User: The target is a LemA family protein from Planctomycetia: MFALPNFGHGDSMEYLCIFLALVGLWLLGTWYYRAQQLKELSLRSTAEFGELKRQLTNRHVIVTHLADSIPGSFDPNFERQKLREVSQTAEDSLSIIDPRRPSADQIREFACRERELLILTRELVNSIKTEDELSRAHLVTSCIEGLDRANAQIGNHTSIYNTSALAYQNTKRTSFLRQRKSKEEFTIFDIED
The starting nanobody, numbered sequentially along its chain, is: QVQLQESGGGLVQPGGSLRLSCAASGSDFSLFDLGWYRQDPGKGRELVALINSRGGTEYAGSVKGRFTISRDNAKNTVYLEMSSLKPEDTAVYYCNALRWDGSGDLLYFWGQGTQVTVSS

Backbone model:
Amino acid sequence: MFALPNFGHGDSMEYLCIFLALVGLWLLGTWYYRAQQLKELSLRSTAEFGELKRQLTNRHVIVTHLADSIPGSFDPNFERQKLREVSQTAEDSLSIIDPRRPSADQIREFACRERELLILTRELVNSIKTEDELSRAHLVTSCIEGLDRANAQIGNHTSIYNTSALAYQNTKRTSFLRQRKSKEEFTIFDIED
Amino acid sequence: QVQLQESGGGLVQPGGSLRLSCAASGSDFSLFDLGWYRQDPGKGRELVALINSRGGTEYAGSVKGRFTISRDNAKNTVYLEMSSLKPEDTAVYYCNALRWDGSGDLLYFWGQGTQVTVSS
């Protein structure tokens, strides 16, 4: 049956309803896609920061053991005590950071403590290398080699975490308003020399 | 869980001898480096003697020639034979075991310590 002529207000209303439905589905689809992207990046960033925390804790253990392995007569007692205190302070500031929300303030506080630790550690290692008997001691060389491995792992995992954290930040900024207000935050991890 | 238990400490006169023992449980210690540390009040721990997993030994200069470290892997036990003891050797002595695991982490464990007192 032909509907000639068939262009009343009813036909315009049907096309408008179809258009609005298609726009709605498109908006829902893009919202769902963005939510999935954020979820994946959040899980990845959380896992990578957790691994970074583990590697940093391992470095703190190695540094403390190195300090314990040196004869008391080799280095001033206050320098060794300072190294232990700074290592513990850095570990304390690290331990409170939730891998789901490493905030800028927490990262800044940790970076300050860790930077001080690295300076003291470098000074100790350099002093050891100028002392023949100590630099050849198996326990000491084992710790220095372990420290070198830990430094490499921390560098690698920092790069991986920062890549994922940047991807999360960029995806969040280009998402719908509700998604951008998520409490999850992944701050770039950077320990300046 | 790995546990280390020291024994053999006590009071001894100068010039005397003691034998410290450290028994380990919860793991096979044949792959561990084992050592004795001591701590004076208000100071950090200092290495006294170390025996690596292959039997190589290392001693602090202040105890070299007077102390002997040894290990018995069948008993998971490390010993410190102390002779010609001096008042300066008075400290809490701690047993230590350490090893690098397959992931590159340092595993190390401390005992609770045993008091050695050298006085007349």

Expert: All structures and binding effects here are computed, not measured.

User: Is substituting S to G at position 103 and G to D at position 104, both in CDR3, expected to enhance or reduce affinity?

Expert: It is expected to reduce it. Originally, the binder's S103 only grazes the target's R54, and G104 grazes its N58. The variant has no reliable modelled pose, so contacts cannot explain the drop, and the starting design remains the running best.

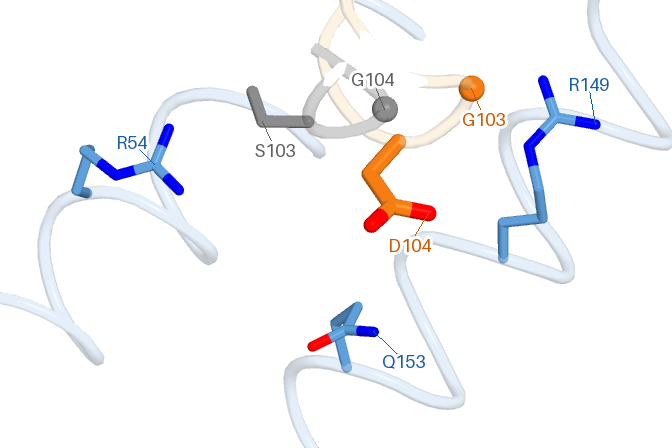
S to G at 103 and G to D at 104 near target R54, R149 and Q153, with old side chains gray, new ones orange and target residues blue. Dashes in these pictures mark polar contacts in a single prediction; the text counts only contacts that most of the models share.

User: True or false: N to I at position 96, in CDR3, would outperform the running best.

Expert: False, the two are predicted to roughly tie. N96 skims the target's H65, while isoleucine finds no lasting contact. Elsewhere, binder R45 gains a salt bridge to target D68 but approaches the like-charged R84, and binder E58 loses contact with target A137, as W100 loses its hydrogen bond to target S142. These changes may cancel, and the substitution is not kept.

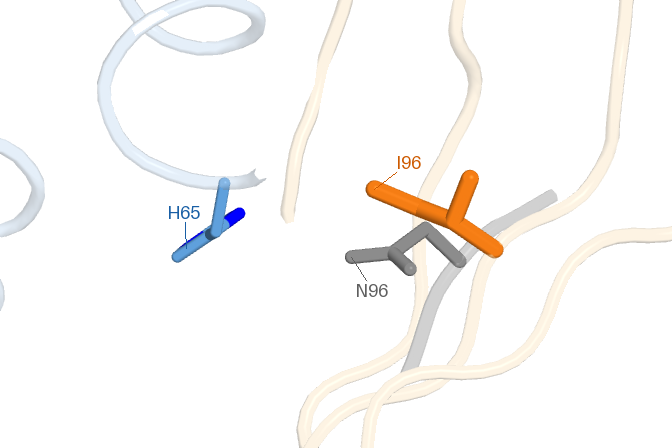
N to I at 96, with target H65.

User: Which binds more tightly, the running best or a variant with D to M at position 105, in CDR3?

Expert: The variant is predicted to, and it becomes the running best. D105 forms a salt bridge with the target's R54 and rests against its N58. Methionine gives up the charge pair but lies against both residues, and binder G104 gains a backbone hydrogen bond to N58. A flexible nonpolar side chain may suit this helix surface because it can cover arginine's hydrocarbon stem and costs less to strip of water.

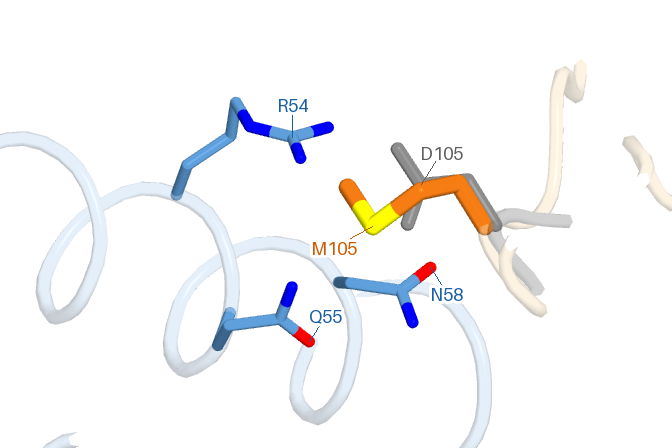
D to M at 105, with target R54, Q55 and N58.

User: With L to N at position 98 and L to M at position 106, both in CDR3, does the binder become less sticky?

Expert: No, it is predicted to be about equally sticky. Contact with the target's H65 weakens at position 98. Methionine at 106 reproduces leucine's backbone hydrogen bond to target N58 and its fit against V61, I62 and H65, probably because it is similarly sized and nonpolar. Neither substitution is kept.

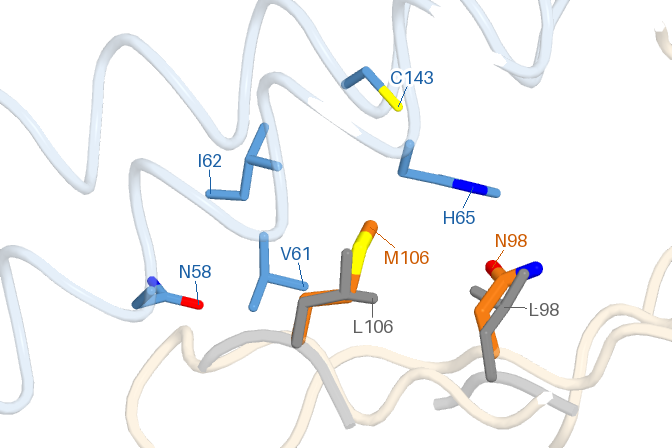
L to N at 98 and L to M at 106, with target N58, V61, I62 and H65.

User: After Y to D at position 108, in CDR3, does binding go down?

Expert: No, predicted binding goes up, making this the running best. Y108 leans on the target's V61 and H65 and hydrogen bonds to H65 and D68. Aspartate keeps all but the D68 bond, and the binder's framework W110 now reaches H65. Removing the bulky ring may let this region settle closer to the helix.

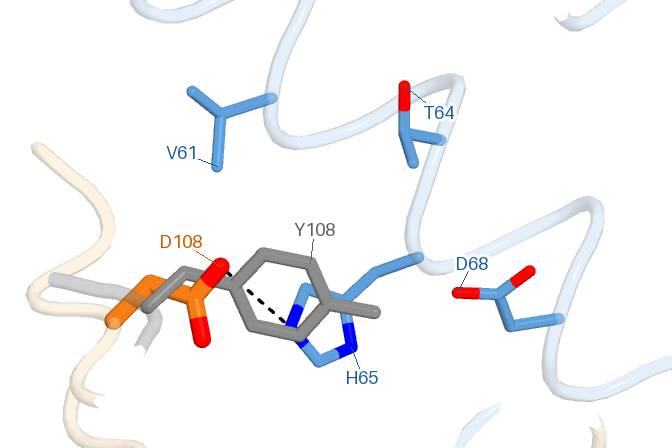
Y to D at 108, with target V61, H65 and D68.

User: Is L to E at position 106 expected to enhance or reduce affinity?

Expert: It is expected to reduce it sharply, so leucine stays. L106 nestles against the target's V61, I62 and H65, while glutamate leaves the model without a dependable pose. Burying a charge against this largely nonpolar patch is probably costly.

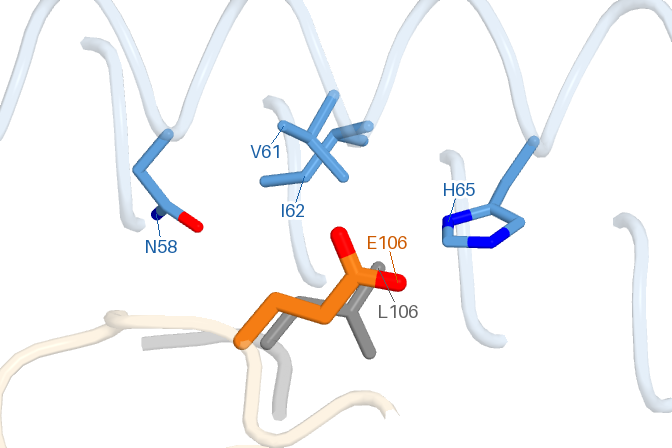
L to E at 106, with target N58, V61, I62 and H65.

User: True or false: G to Y at position 104 would outperform the running best.

Expert: False, the prediction is about level. Tyrosine preserves glycine's backbone hydrogen bond to the target's N58 and reaches its R149 and Q153. Binder S103 also meets R149, while W100 trades its hydrogen bond to target S142 for close contact with S142 and C143. There is room for a ring, but no evident net benefit, so glycine stays.

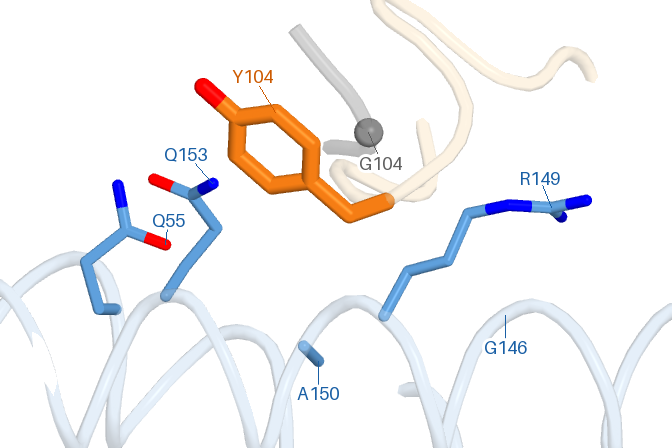
G to Y at 104, with target G146, R149 and Q153.

User: Which binds more tightly, the running best or a variant with N to T at position 52, in CDR2, and D to P at position 108?

Expert: The variant, by prediction, and both substitutions carry forward. N52 has no stable partner, whereas threonine sits against the target's H138. Proline retains contact with target V61 but gives up H65, so a hydrogen bond from 108 appears dispensable. Binder D33 gains a hydrogen bond to H138, R45 gains a backbone-mediated one to target R84, and L47 meets target S69. Neither substitution can be credited alone.

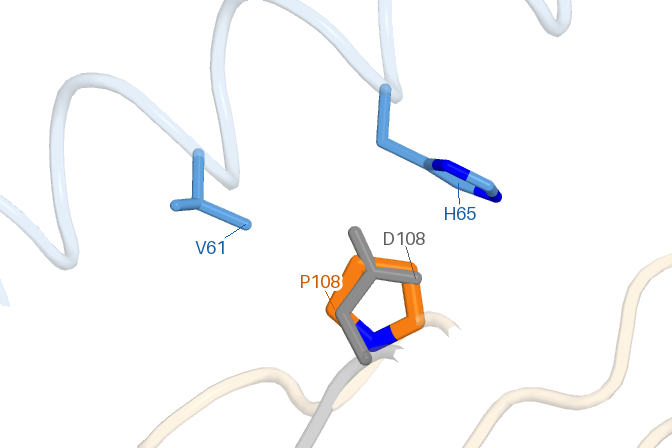
D to P at 108, with target V61 and H65.

User: With S to Q at position 103 and G to Q at position 104, does the binder become less sticky?

Expert: Yes, it is predicted to be much less sticky, and neither is kept. Q103 only brushes the target's N58, R149 and Q153. Q104 hydrogen bonds to target R54 and touches N58, but loses glycine's backbone bond there. In the framework, Y37 and E46 gain contacts with target S69 and P71, while R45 loses its bonds to target D68 and R84, and L47 its backbone bond to D68. This suggests the whole binder shifts.

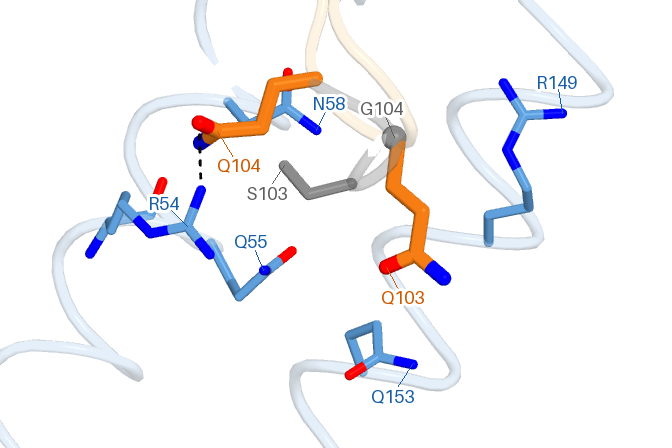
S to Q at 103 and G to Q at 104, with target R54, N58, R149 and Q153.

User: After W to P at position 100, in CDR3, and L to F at position 106, does binding go down?

Expert: Yes, predicted binding falls steeply, with no trustworthy pose, and the running best stands. W100 normally spans the target's I62, C143 and G146 and hydrogen bonds to its S142. Proline can supply neither that broad surface nor the hydrogen bond donor, and phenylalanine may crowd leucine's site. Either could be responsible.

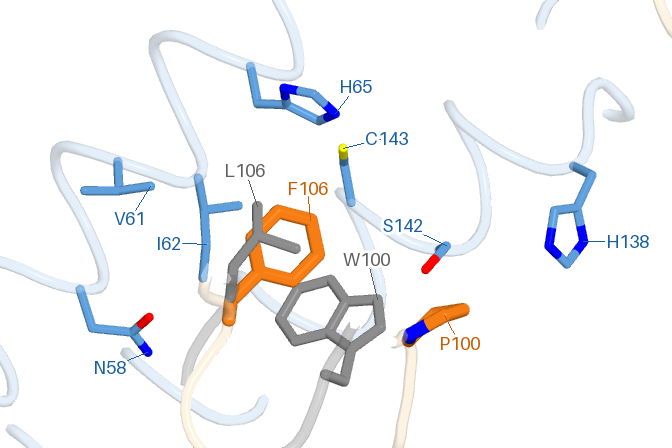
W to P at 100 and L to F at 106, with target V61, I62, H65, S142 and C143.

User: Is D to K at position 33, in CDR1, with E to Y at position 58, in CDR2, expected to enhance or reduce affinity?

Expert: It is expected to reduce it greatly, so both are dropped. Binder D33 hydrogen bonds to the target's H138, while binder E58 bonds to that residue's backbone and lies against A137 and H138. No convincing pose emerges for the variant. Losing both acidic hydrogen bond acceptors plausibly unsettles this patch.

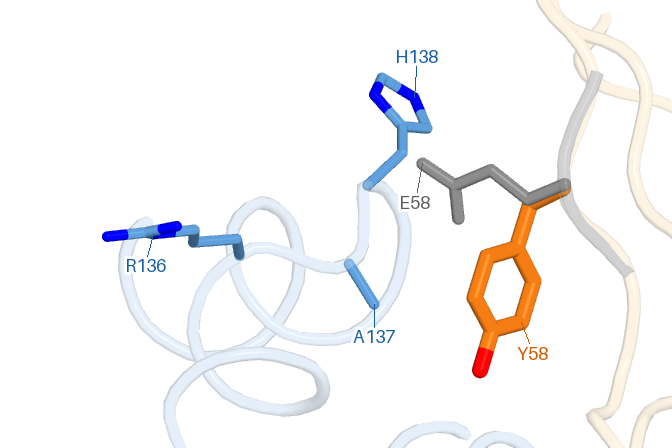
E to Y at 58, laid onto the earlier design's pose, with target R136, A137 and H138.

User: True or false: L to G at position 50, in CDR2, with L to Y at position 106 would outperform the running best.

Expert: False, it is predicted to underperform badly and is set aside. L50 covers the target's H138 and L139, whereas glycine scarcely reaches L139. Tyrosine keeps the backbone bond to target N58, hydrogen bonds to H65 and reaches C143, but leaves V61. The binder also loses D33's bond to H138, R45's salt bridge to D68 and W100's contact with I62. A cavity at 50, crowding at 106, or both could explain this.

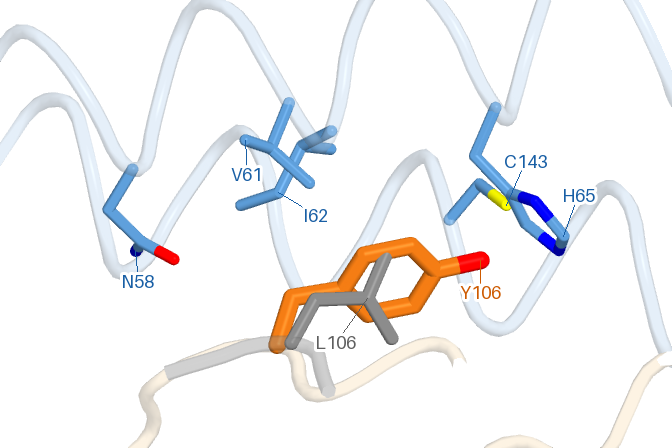
L to Y at 106, with target N58, V61, I62, H65 and C143.

User: Which binds more tightly, the running best or a variant with D to S at position 33 and G to P at position 104?

Expert: The running best, by a wide predicted margin, so it stays. The variant cannot be placed reliably. Serine may be too short to replace D33's bond to the target's H138. Proline restricts the backbone and lacks an amide hydrogen, which could disrupt the bond between position 104 and target N58.

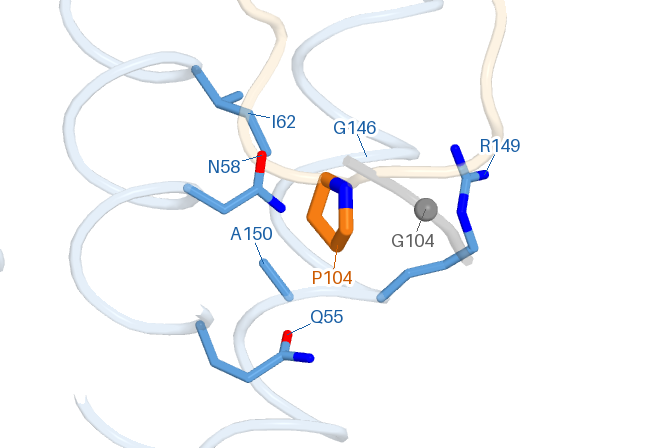
G to P at 104, laid onto the earlier design's pose, with target Q55, N58 and R149.

User: With D to A at position 33 and W to R at position 100, does the binder become less sticky?

Expert: Yes, far less in the prediction, again without a credible pose, and neither is kept. Alanine cannot replace D33's hydrogen bond to the target's H138, and arginine brings charge to tryptophan's mostly nonpolar site by target I62 and C143. Their separate effects are unknown.

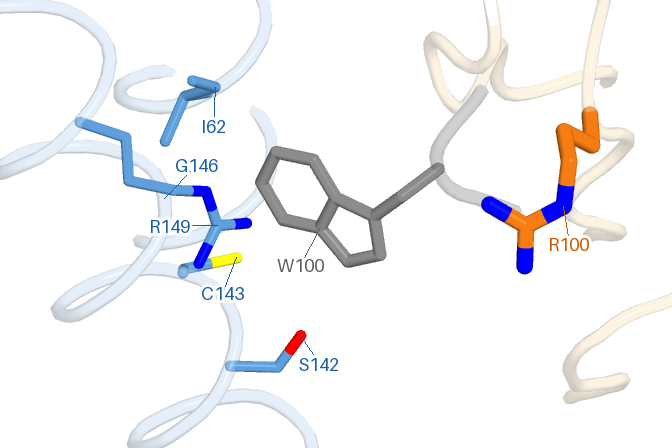
W to R at 100, laid onto the earlier design's pose, with target I62, S142, C143 and G146.

User: After S to E at position 103, does binding go down?

Expert: No, predicted binding stays about level, and serine is retained. Glutamate turns a glancing contact with the target's R54 into a salt bridge. That pairing may only repay the cost of removing water from the charges, consistent with the dispensable salt bridge at binder position 105.

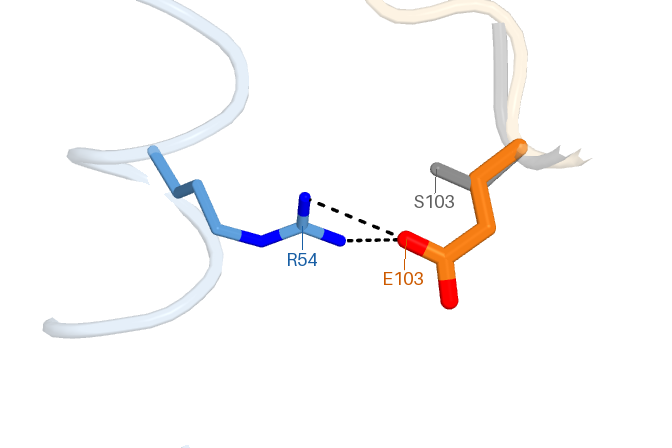
S to E at 103, with target R54.

User: Which design is best overall?

Expert: It carries N to T at position 52, D to M at position 105 and Y to P at position 108. It is predicted to bind far better than the start, with a confidently modelled interface: QVQLQESGGGLVQPGGSLRLSCAASGSDFSLFDLGWYRQDPGKGRELVALITSRGGTEYAGSVKGRFTISRDNAKNTVYLEMSSLKPEDTAVYYCNALRWDGSGMLLPFWGQGTQVTVSS

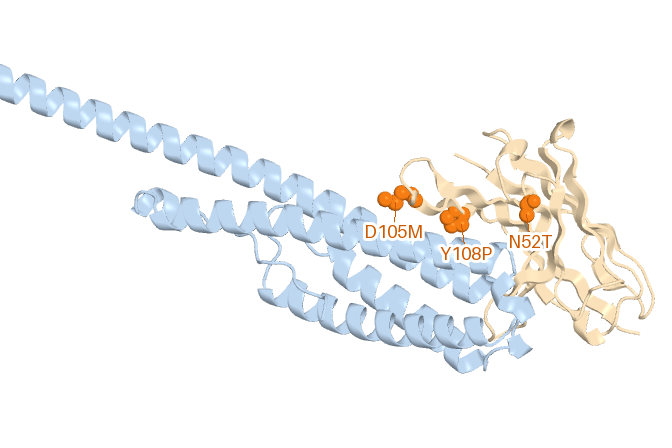
The final complex, with the target pale blue, the binder pale orange and side chains that differ from the start as orange spheres.

User: What does this target want from a binder?

Expert: The predictions favor nonpolar CDR3 side chains along its helices: methionine at 105 against target R54 and N58, leucine or perhaps methionine at 106 against V61, I62 and H65, and tryptophan at 100 reaching I62, S142 and C143. They also favor backbone hydrogen bonds from 104 and 106 to N58, and a compact residue at 108, with binder W110 against target H65.

Around the target's H138 and L139, the favored design offers acidic D33 and E58, nonpolar L50 and small T52. Its framework residues Y37, R45 and L47 hold the target's D68.

The predictions argue against a negative charge at 106. More tentatively, since these were paired substitutions, they discourage aromatic rings at 106, replacing D33, L50, E58 or W100, and aspartate, glutamine or proline at 104. Extra contacts alone, including a salt bridge to target R54, need not improve predicted binding.